Scientist: An arginine on one of the target's helices meets three consecutive residues of our nanobody's CDR3. The target is a YqcC-like domain-containing protein from Enterobacterales.

Its sequence is: MTLHQQVRQRLFDIEQAMRDAEIWQPQPPARAAFDSVEPFCIDTMEAQQWLQWILLPRMHALLDRDAPLPQRFALTPYFEEALPEAQALLQQLRQLDSLLGGEAHD

The starting nanobody is: EVQLVESGGGLVKPGGSLRLSCAASGFTFSFTSMAWFRQAPGKEREFVSAIIPGIFIYYARSVKGRFTISRDNAKNSLYLQMNSLRAEDTAVYYCAATRPEDWDFTDEDVYYWGQGTLVTVSS

Folding the sequences together gives this model.
């Protein structure tokens, strides 16, 4: 599998883990929440909201455009603190970090 | 009173290297998403690279593998190491503070701009 195919699969696995943990939401946060200038929108969103409504859509869009992927990617430090009980989700986030944590990804 | 001051630009031959610096003041640097943009003569300003603190680093396709963005929070400084320079890298380079969650990195996401530093890549 190519790196892009592996990343796409991880995004689907992340969604499934969120649904299995019952933290997938049917409605987005208020529009103003998306105006945050803080990383992870930490002042306006819960961690699972940022994951569902920022990370997943943005990553899918990069893949859809065949764009370069992010490097030095590091989600697990934040999510281990924010959602410590969601171990199946954390496992998927660790795998995504492993795919994108280096400097030389395409 | 926000200031972003770029330095390190100059004339360099193709294949050469330069390191740009951006000294920041007037805001909380360590939590601010930072980027480099550039504008070649007669062209629109374009995204080069960004750091989103605690999340990732991103590069435009045209510079990936040749340029390295970094930051030093103790010095409130952003850097761009430019290697394997080409004539098409000739531009004014701008340091910028940008919104972290708009991963299309357009000019409209920037809320502080530096004054720019000229890089000329020529034989």
């Amino acid at each position: 599998m190519t790196l892009h195919q592996q990343v796409r699969q991880r995004l689907f696995d992340i969604e499934q883990a969120m649904r299995d943990a019952e933290i997938w939401q049917p409605q987005p946060p208020a529009r103003a929440a998306f105006d945050s200038v803080e990383p992870f929108c930490i002042d306006t969103m819960e961690a699972q909201q940022w994951l569902q409504w920022i990370l997943l859509p943005r990553m899918h869009a990069l893949l859809d455009r065949d764009a370069p992927l992010p490097q030095r990617f590091a989600l697990t430090p934040y999510f281990e603190e924010a959602l410590p009980e969601a171990q199946a989700l954390l496992q998927q986030l660790r795998q995504l970090d492993s795919l994108l944590g280096g400097e030389a990804h395409d | 009173e926000v200031q972003l001051v770029e330095s390190g630009g100059g004339l360099v031959k193709p294949g050469g290297s330069l390191r740009l610096s951006c000294a920041a003041s007037g805001f909380t640097f360590s939590f601010t998403s930072m980027a480099w943009f550039r504008q070649a003569p007669g062209k629109e300003r374009e995204f080069v690279s960004a750091i989103i603190p605690g999340i990732f680093i991103y590069y435009a396709r045209s510079v990936k593998g040749r340029f390295t963005i970094s930051r030093d929070n103790a010095k409130n400084s952003l850097y761009l190491q430019m290697n394997s320079l080409r004539a098409e890298d000739t531009a004014v380079y701008y340091c910028a503070a940008t919104r972290p969650e708009d991963w299309d990195f357009t000019d409209e996401d920037v809320y502080y701009w530096g004054q720019g530093t000229l890089v000329t890549v020529s034989s």

Colleague: Every structure and outcome here is a computed prediction, with no assay behind it. Numbering runs sequentially along each chain instead of following an antibody scheme, and each round alters the incumbent, the best nanobody so far.

Scientist: We begin with Arg99Val in CDR3, where the arginine forms a salt bridge with target Asp35. Is that better, worse or a tie?

Colleague: Worse, by prediction. Valine only grazes target Ser36 and Val37, and losing the charge pair probably explains the drop.

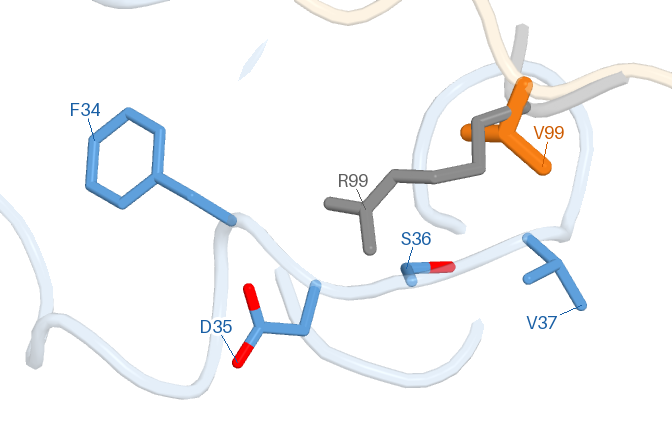
Arg99Val near target Asp35 and Val37, with the old side chain gray, the new one orange and target residues blue. The close-ups each come from a single predicted structure, whose polar contacts are dashed; a bond that most other predictions lack is treated as absent in the text.

Scientist: Next door, Pro100Asp replaces a proline resting against target Val37. Would it bind more weakly than the incumbent, or more strongly?

Colleague: Much more weakly, the prediction says, with no reliable placement for the nanobody. A charge beside nonpolar valine may be costly, as may losing proline's restraint on the loop.

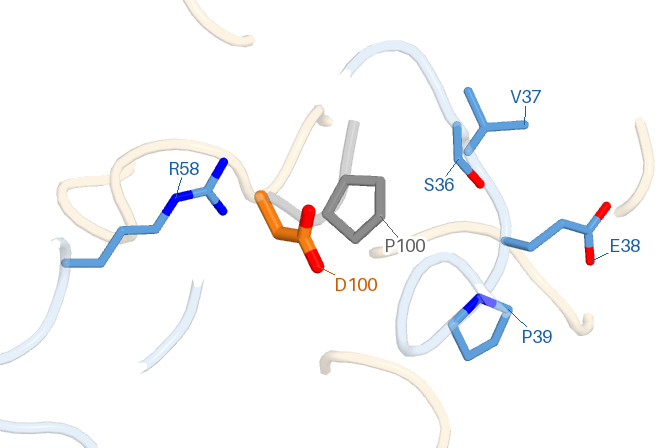
Pro100Asp with target Val37, Glu38 and Pro39.

Scientist: In CDR2, Phe56 lies against target Pro70 and Phe73. How would Phe56Ile change engagement?

Colleague: It sharply weakens predicted engagement, and no convincing complex emerges. Isoleucine is hydrophobic too, so this patch seems to need the reach or flat face of the ring.

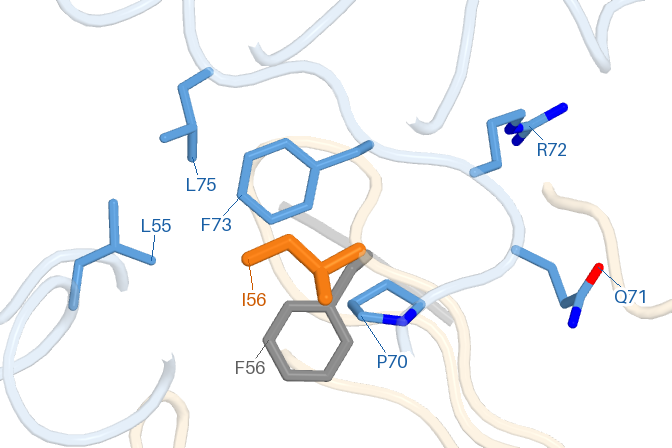
Phe56Ile with target Pro70 and Phe73.

Scientist: Tyr111 in CDR3 leans on target Val37. Does Tyr111Glu make the association less stable?

Colleague: Yes, far less stable as modelled, and the binding position becomes uncertain. Glutamate presumably makes a poor cover for a nonpolar side chain.

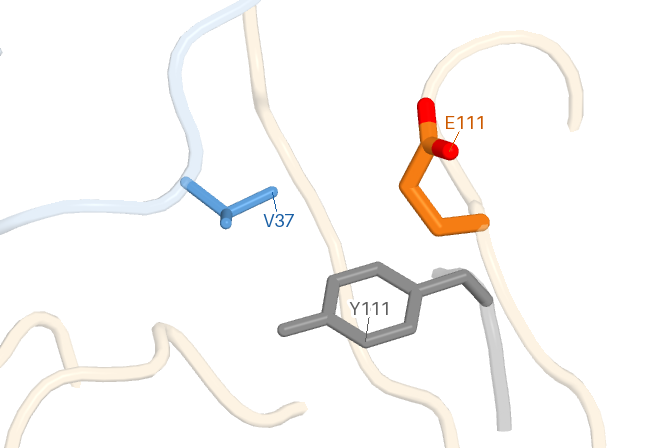
Tyr111Glu beside target Val37.

Scientist: Phe31 in CDR1 just brushes target Val37, Glu38 and Pro39. Would Phe31Ser disrupt binding?

Colleague: No, it enhances predicted binding, so Ser31 enters the incumbent. Serine brushes the same residues, which leaves the gain unexplained by the contacts.

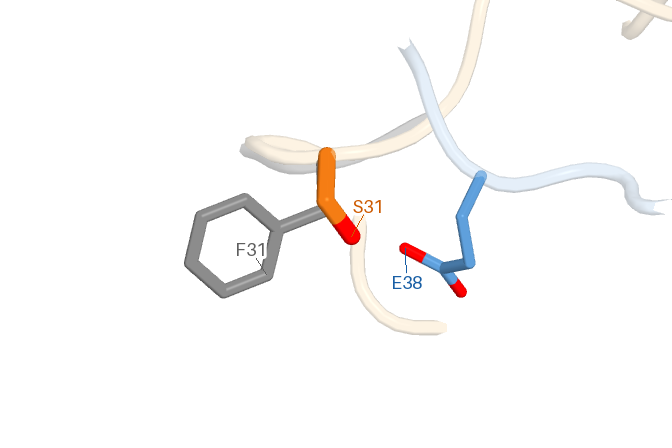
Phe31Ser beside target Glu38.

Scientist: This round combines Ile52Val and Tyr58Phe in CDR2 with Glu101Asn in CDR3. Ile52 has no lasting target contact. Tyr58 nestles among target Leu62, Pro68, Leu69 and Pro70, hydrogen-bonding to Pro68's backbone. Glu101 touches target Ile54, and its backbone bonds to that helical arginine, Arg58. Do they help or hurt?

Colleague: They hurt the modelled interaction. Val52 makes no steady contact, while Asn101 keeps the Arg58 bond, meets target Cys41, and hydrogen-bonds to Trp50 and the Glu38 backbone. Binder Pro100 also gains Glu38. However, Phe58 retains only target Pro70, and binder Trp103 loses Leu62. Those losses may outweigh the gains, though this round cannot apportion blame.

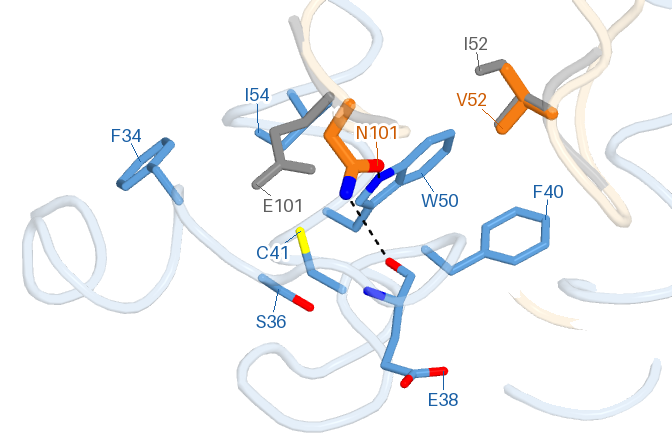
Glu101Asn and Ile52Val with target Glu38, Cys41, Trp50 and Ile54.

Scientist: Now take Gly54Pro and Phe56Tyr in CDR2, plus Asp104Thr in CDR3. On the target, the glycine skims Phe40 and Ala74, the phenylalanine presses on Pro70 and Phe73, and the aspartate hardly reaches Arg65. Better, worse or tie?

Colleague: Far worse in the prediction, with no dependable binding geometry. Proline might distort CDR2, or the added hydroxyl might sit badly in a nonpolar patch, but the replacements cannot be judged separately.

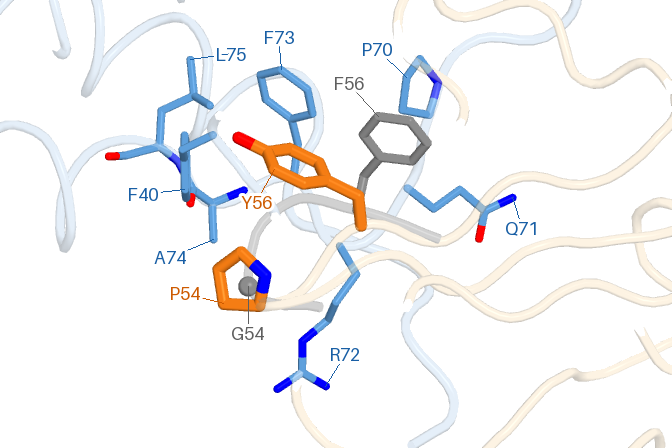
Phe56Tyr and Gly54Pro laid onto the earlier design's pose, with target Phe40, Pro70, Phe73 and Ala74.

Scientist: Consider Ile51Arg and Ile55Asp in CDR2 with Glu101Phe. Ile51 has no stable target partner. Ile55 sits against target Pro39, Phe40 and Trp50 and pairs backbones with Ala74, while Glu101 meets target Ile54 and Arg58. Weaker or stronger?

Colleague: Much weaker is the expectation, and the nanobody finds no clear seat. Aspartate in a hydrophobic cluster is a plausible cause, although either bulky newcomer could contribute.

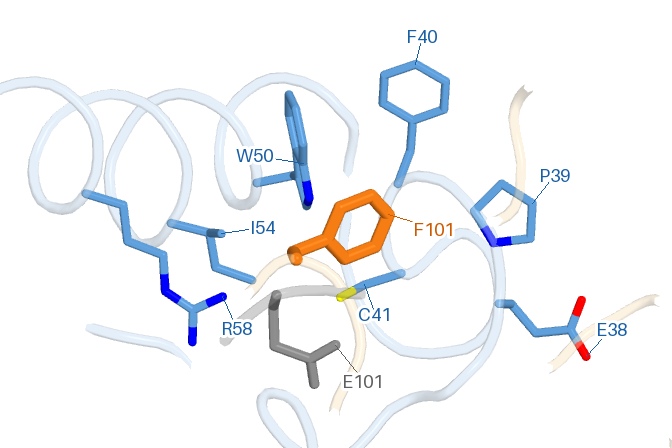
Glu101Phe with target Cys41, Trp50, Ile54 and Arg58.

Scientist: Ile57 in CDR2 shares a backbone hydrogen bond with target Gln71 and lies along Arg72. What does Ile57Lys do to engagement?

Colleague: It greatly weakens computed engagement, leaving no trustworthy contacts to inspect. Repulsion between the lysine and target Arg72 is a reasonable guess.

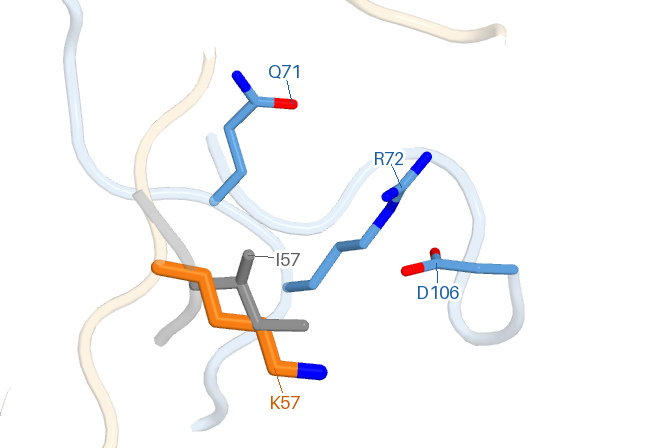
Ile57Lys with target Gln71 and Arg72.

Scientist: In the incumbent, Pro100 touches both Val37 and Pro39 of the target. Does Pro100Val destabilize the association?

Colleague: Yes, predicted stability falls. Valine holds no steady contact, although binder Arg99 now reaches target Val37. Since both a charged and a nonpolar replacement fare worse, proline's shape and rigidity probably matter.

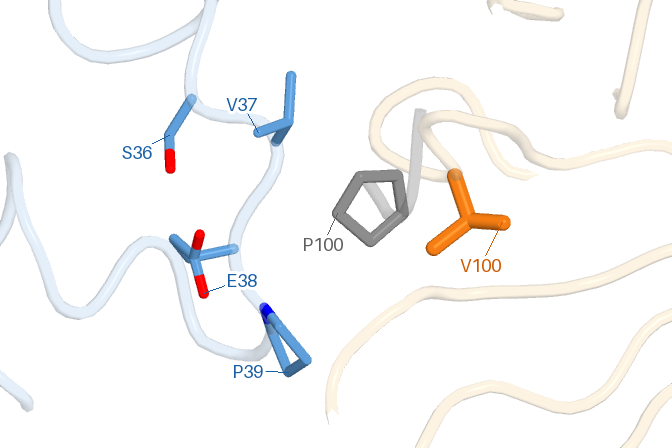
Pro100Val with target Val37 and Pro39.

Scientist: Tyr111Phe removes the hydroxyl from the ring covering target Val37. Would that disrupt binding?

Colleague: No, modelled binding looks about the same, and the incumbent keeps tyrosine. Phenylalanine still covers Val37. Alongside the glutamate result, that suggests the ring does the work.

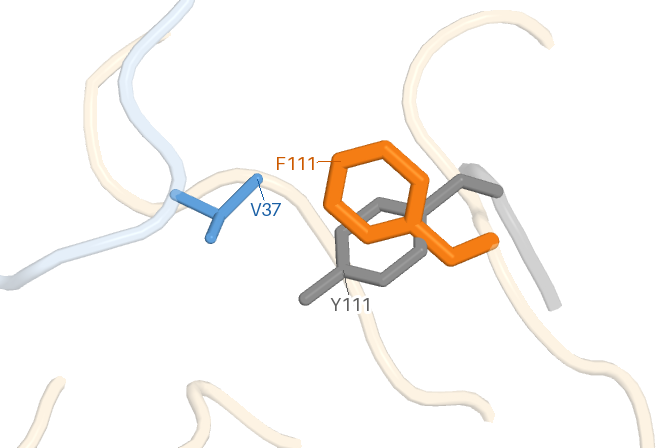
Tyr111Phe beside target Val37.

Scientist: Next come Ser31Tyr, Tyr58Trp and Tyr59Ile. Ser31 lightly touches target Val37 through Pro39, Tyr58 fits against target Leu62 and Pro68 through Pro70, and Tyr59 in CDR2 rests on target Gln71. Would the set help or hurt?

Colleague: It is predicted to hurt badly, and the complex has no well-defined arrangement. Tryptophan may be too large for the tyrosine's niche, and a ring at binder position 31 may undo the earlier gain, but neither is isolated here.

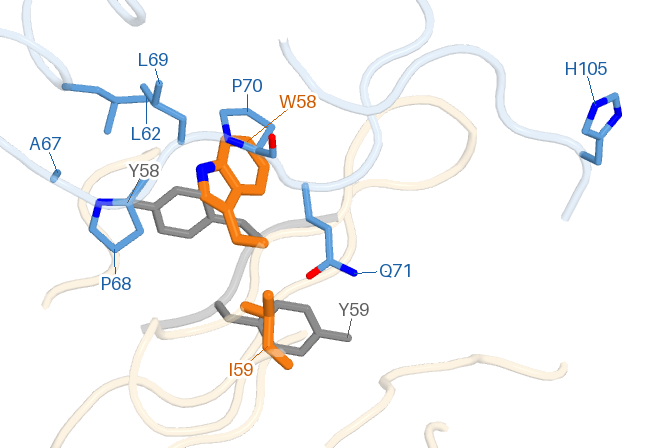
Tyr58Trp and Tyr59Ile with target Leu62, Pro68, Pro70 and Gln71.

Scientist: What about Tyr58Phe alone, replacing the tyrosine that sits by target Leu62 and bonds to the Pro68 backbone? Would you tag it better, worse or tie?

Colleague: Far worse, as computed. Phenylalanine keeps only target Pro70, while binder Pro53 loses target Pro39 and binder Ile55 loses target Trp50. The hydroxyl probably anchors the ring and helps seat all of CDR2. The earlier combination containing this replacement suffers less, so its companions may partly compensate.

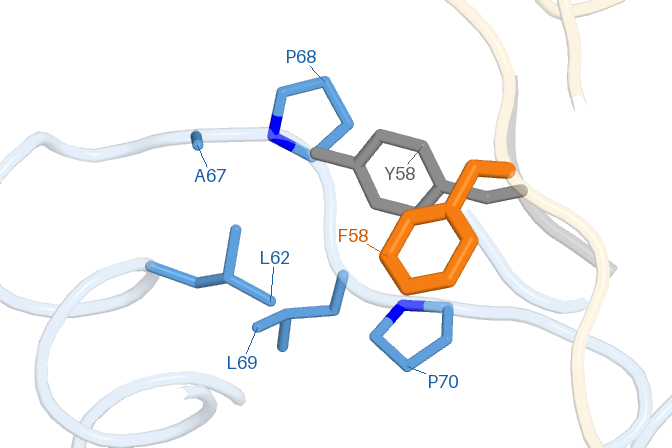
Tyr58Phe with target Leu62, Pro68, Leu69 and Pro70.

Scientist: Glu101Gln changes the CDR3 residue that touches target Ile54 and bonds through its backbone to Arg58. Does it bind more weakly or more strongly?

Colleague: More strongly, by prediction, and Gln101 joins the incumbent. It keeps the Arg58 bond, contacts target Cys41, and hydrogen-bonds to Trp50 and the backbones of Ser36 and Glu38. Binder Asp102 adds a backbone bond to Arg58 too. An amide can donate hydrogen bonds to backbone carbonyls, which a carboxylate cannot, and that likely suits this pocket. Asparagine makes similar contacts without the Ser36 bond, but appears only in combination.

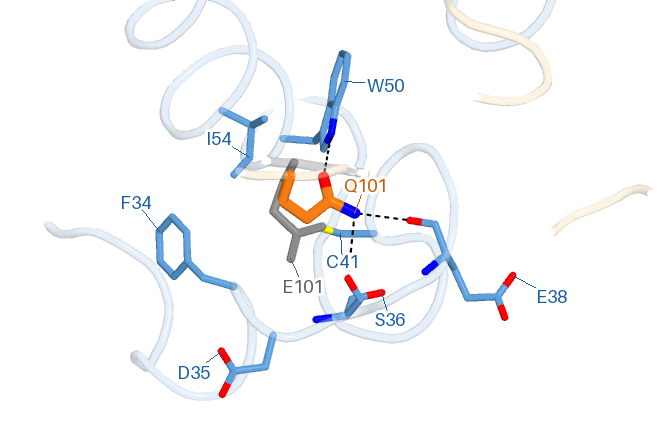
Glu101Gln with target Ser36, Glu38, Cys41 and Trp50.

Scientist: This round brings Gly54Tyr, Tyr59Phe and Thr98Ile. Gly54 skims target Phe40 and Ala74, Tyr59 rests on target Gln71, and Thr98 in CDR3 has no persistent target contact. How does engagement change?

Colleague: Modelled engagement strengthens, and all three carry forward. Tyr54 settles against target Pro39, Phe59 touches target Gln71 and Ala104, and binder Ile57 adds packing against Gln71. Ile98 still has no steady partner. Broader nonpolar contact may explain the gain, but no single replacement can claim it.

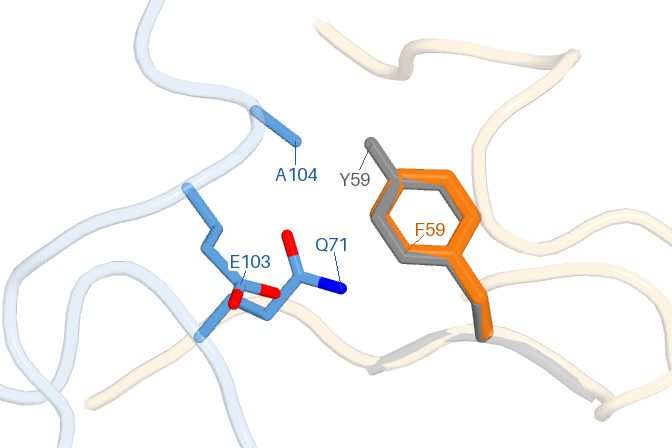
Tyr59Phe with target Gln71 and Ala104.

Scientist: Binder Ile57 now lies against target Gln71 and Arg72, keeping its backbone bond to Gln71. Does Ile57Tyr make the association less stable?

Colleague: No, predicted stability is about the same, so isoleucine stays. Tyrosine preserves the backbone bond and the Arg72 contact. The position seems to tolerate different uncharged shapes better than lysine's positive charge.

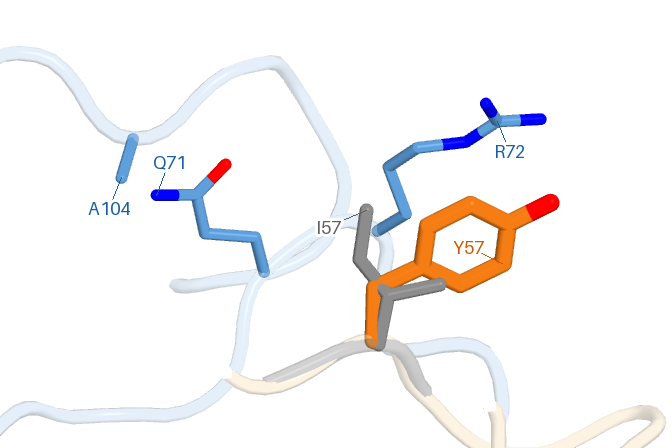
Ile57Tyr with target Gln71 and Arg72.

Scientist: Which variant ranks highest overall?

Colleague: The one carrying Phe31Ser, Gly54Tyr, Tyr59Phe, Thr98Ile and Glu101Gln. Its predicted binding ranks far above the start's, and its interface is modelled with confidence.

Its sequence is: EVQLVESGGGLVKPGGSLRLSCAASGFTFSSTSMAWFRQAPGKEREFVSAIIPYIFIYFARSVKGRFTISRDNAKNSLYLQMNSLRAEDTAVYYCAAIRPQDWDFTDEDVYYWGQGTLVTVSS

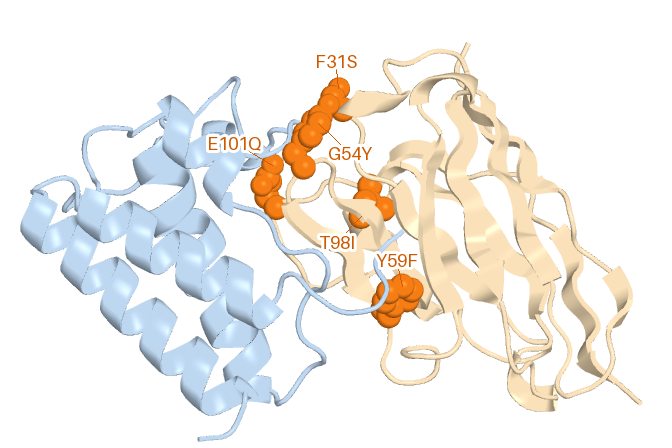
The whole final complex, with the target pale blue, the binder pale orange and side chains that differ from the start as orange spheres.

Scientist: So what does this target want from a binder?

Colleague: The predictions favor a largely nonpolar CDR2 held by well-placed hydrogen bonds. That means phenylalanine at 56 against target Pro70 and Phe73, and tyrosine at 58, with its hydroxyl reaching the target's Pro68 backbone. Binder Ile55 and an uncharged residue at 57 pair backbones with target Ala74 and Gln71. Rings at binder positions 54 and 59 fit too, though their support comes from a combined round.

In CDR3, they favor proline at 100 and a ring at 111 around target Val37, with glutamine at 101 bonding into the pocket by target Trp50. Binder Asp102 forms a salt bridge with target Arg58, and binder Trp103 lies along the same helix, though neither is varied. Arginine is preferred to valine at binder position 99, and serine to phenylalanine at 31.

They argue against acidic side chains facing target Val37, lysine beside target Arg72, and treating aromatic residues as interchangeable: the binder's hydroxyl looks dispensable at 111, but removing it at 58 carries a large predicted cost.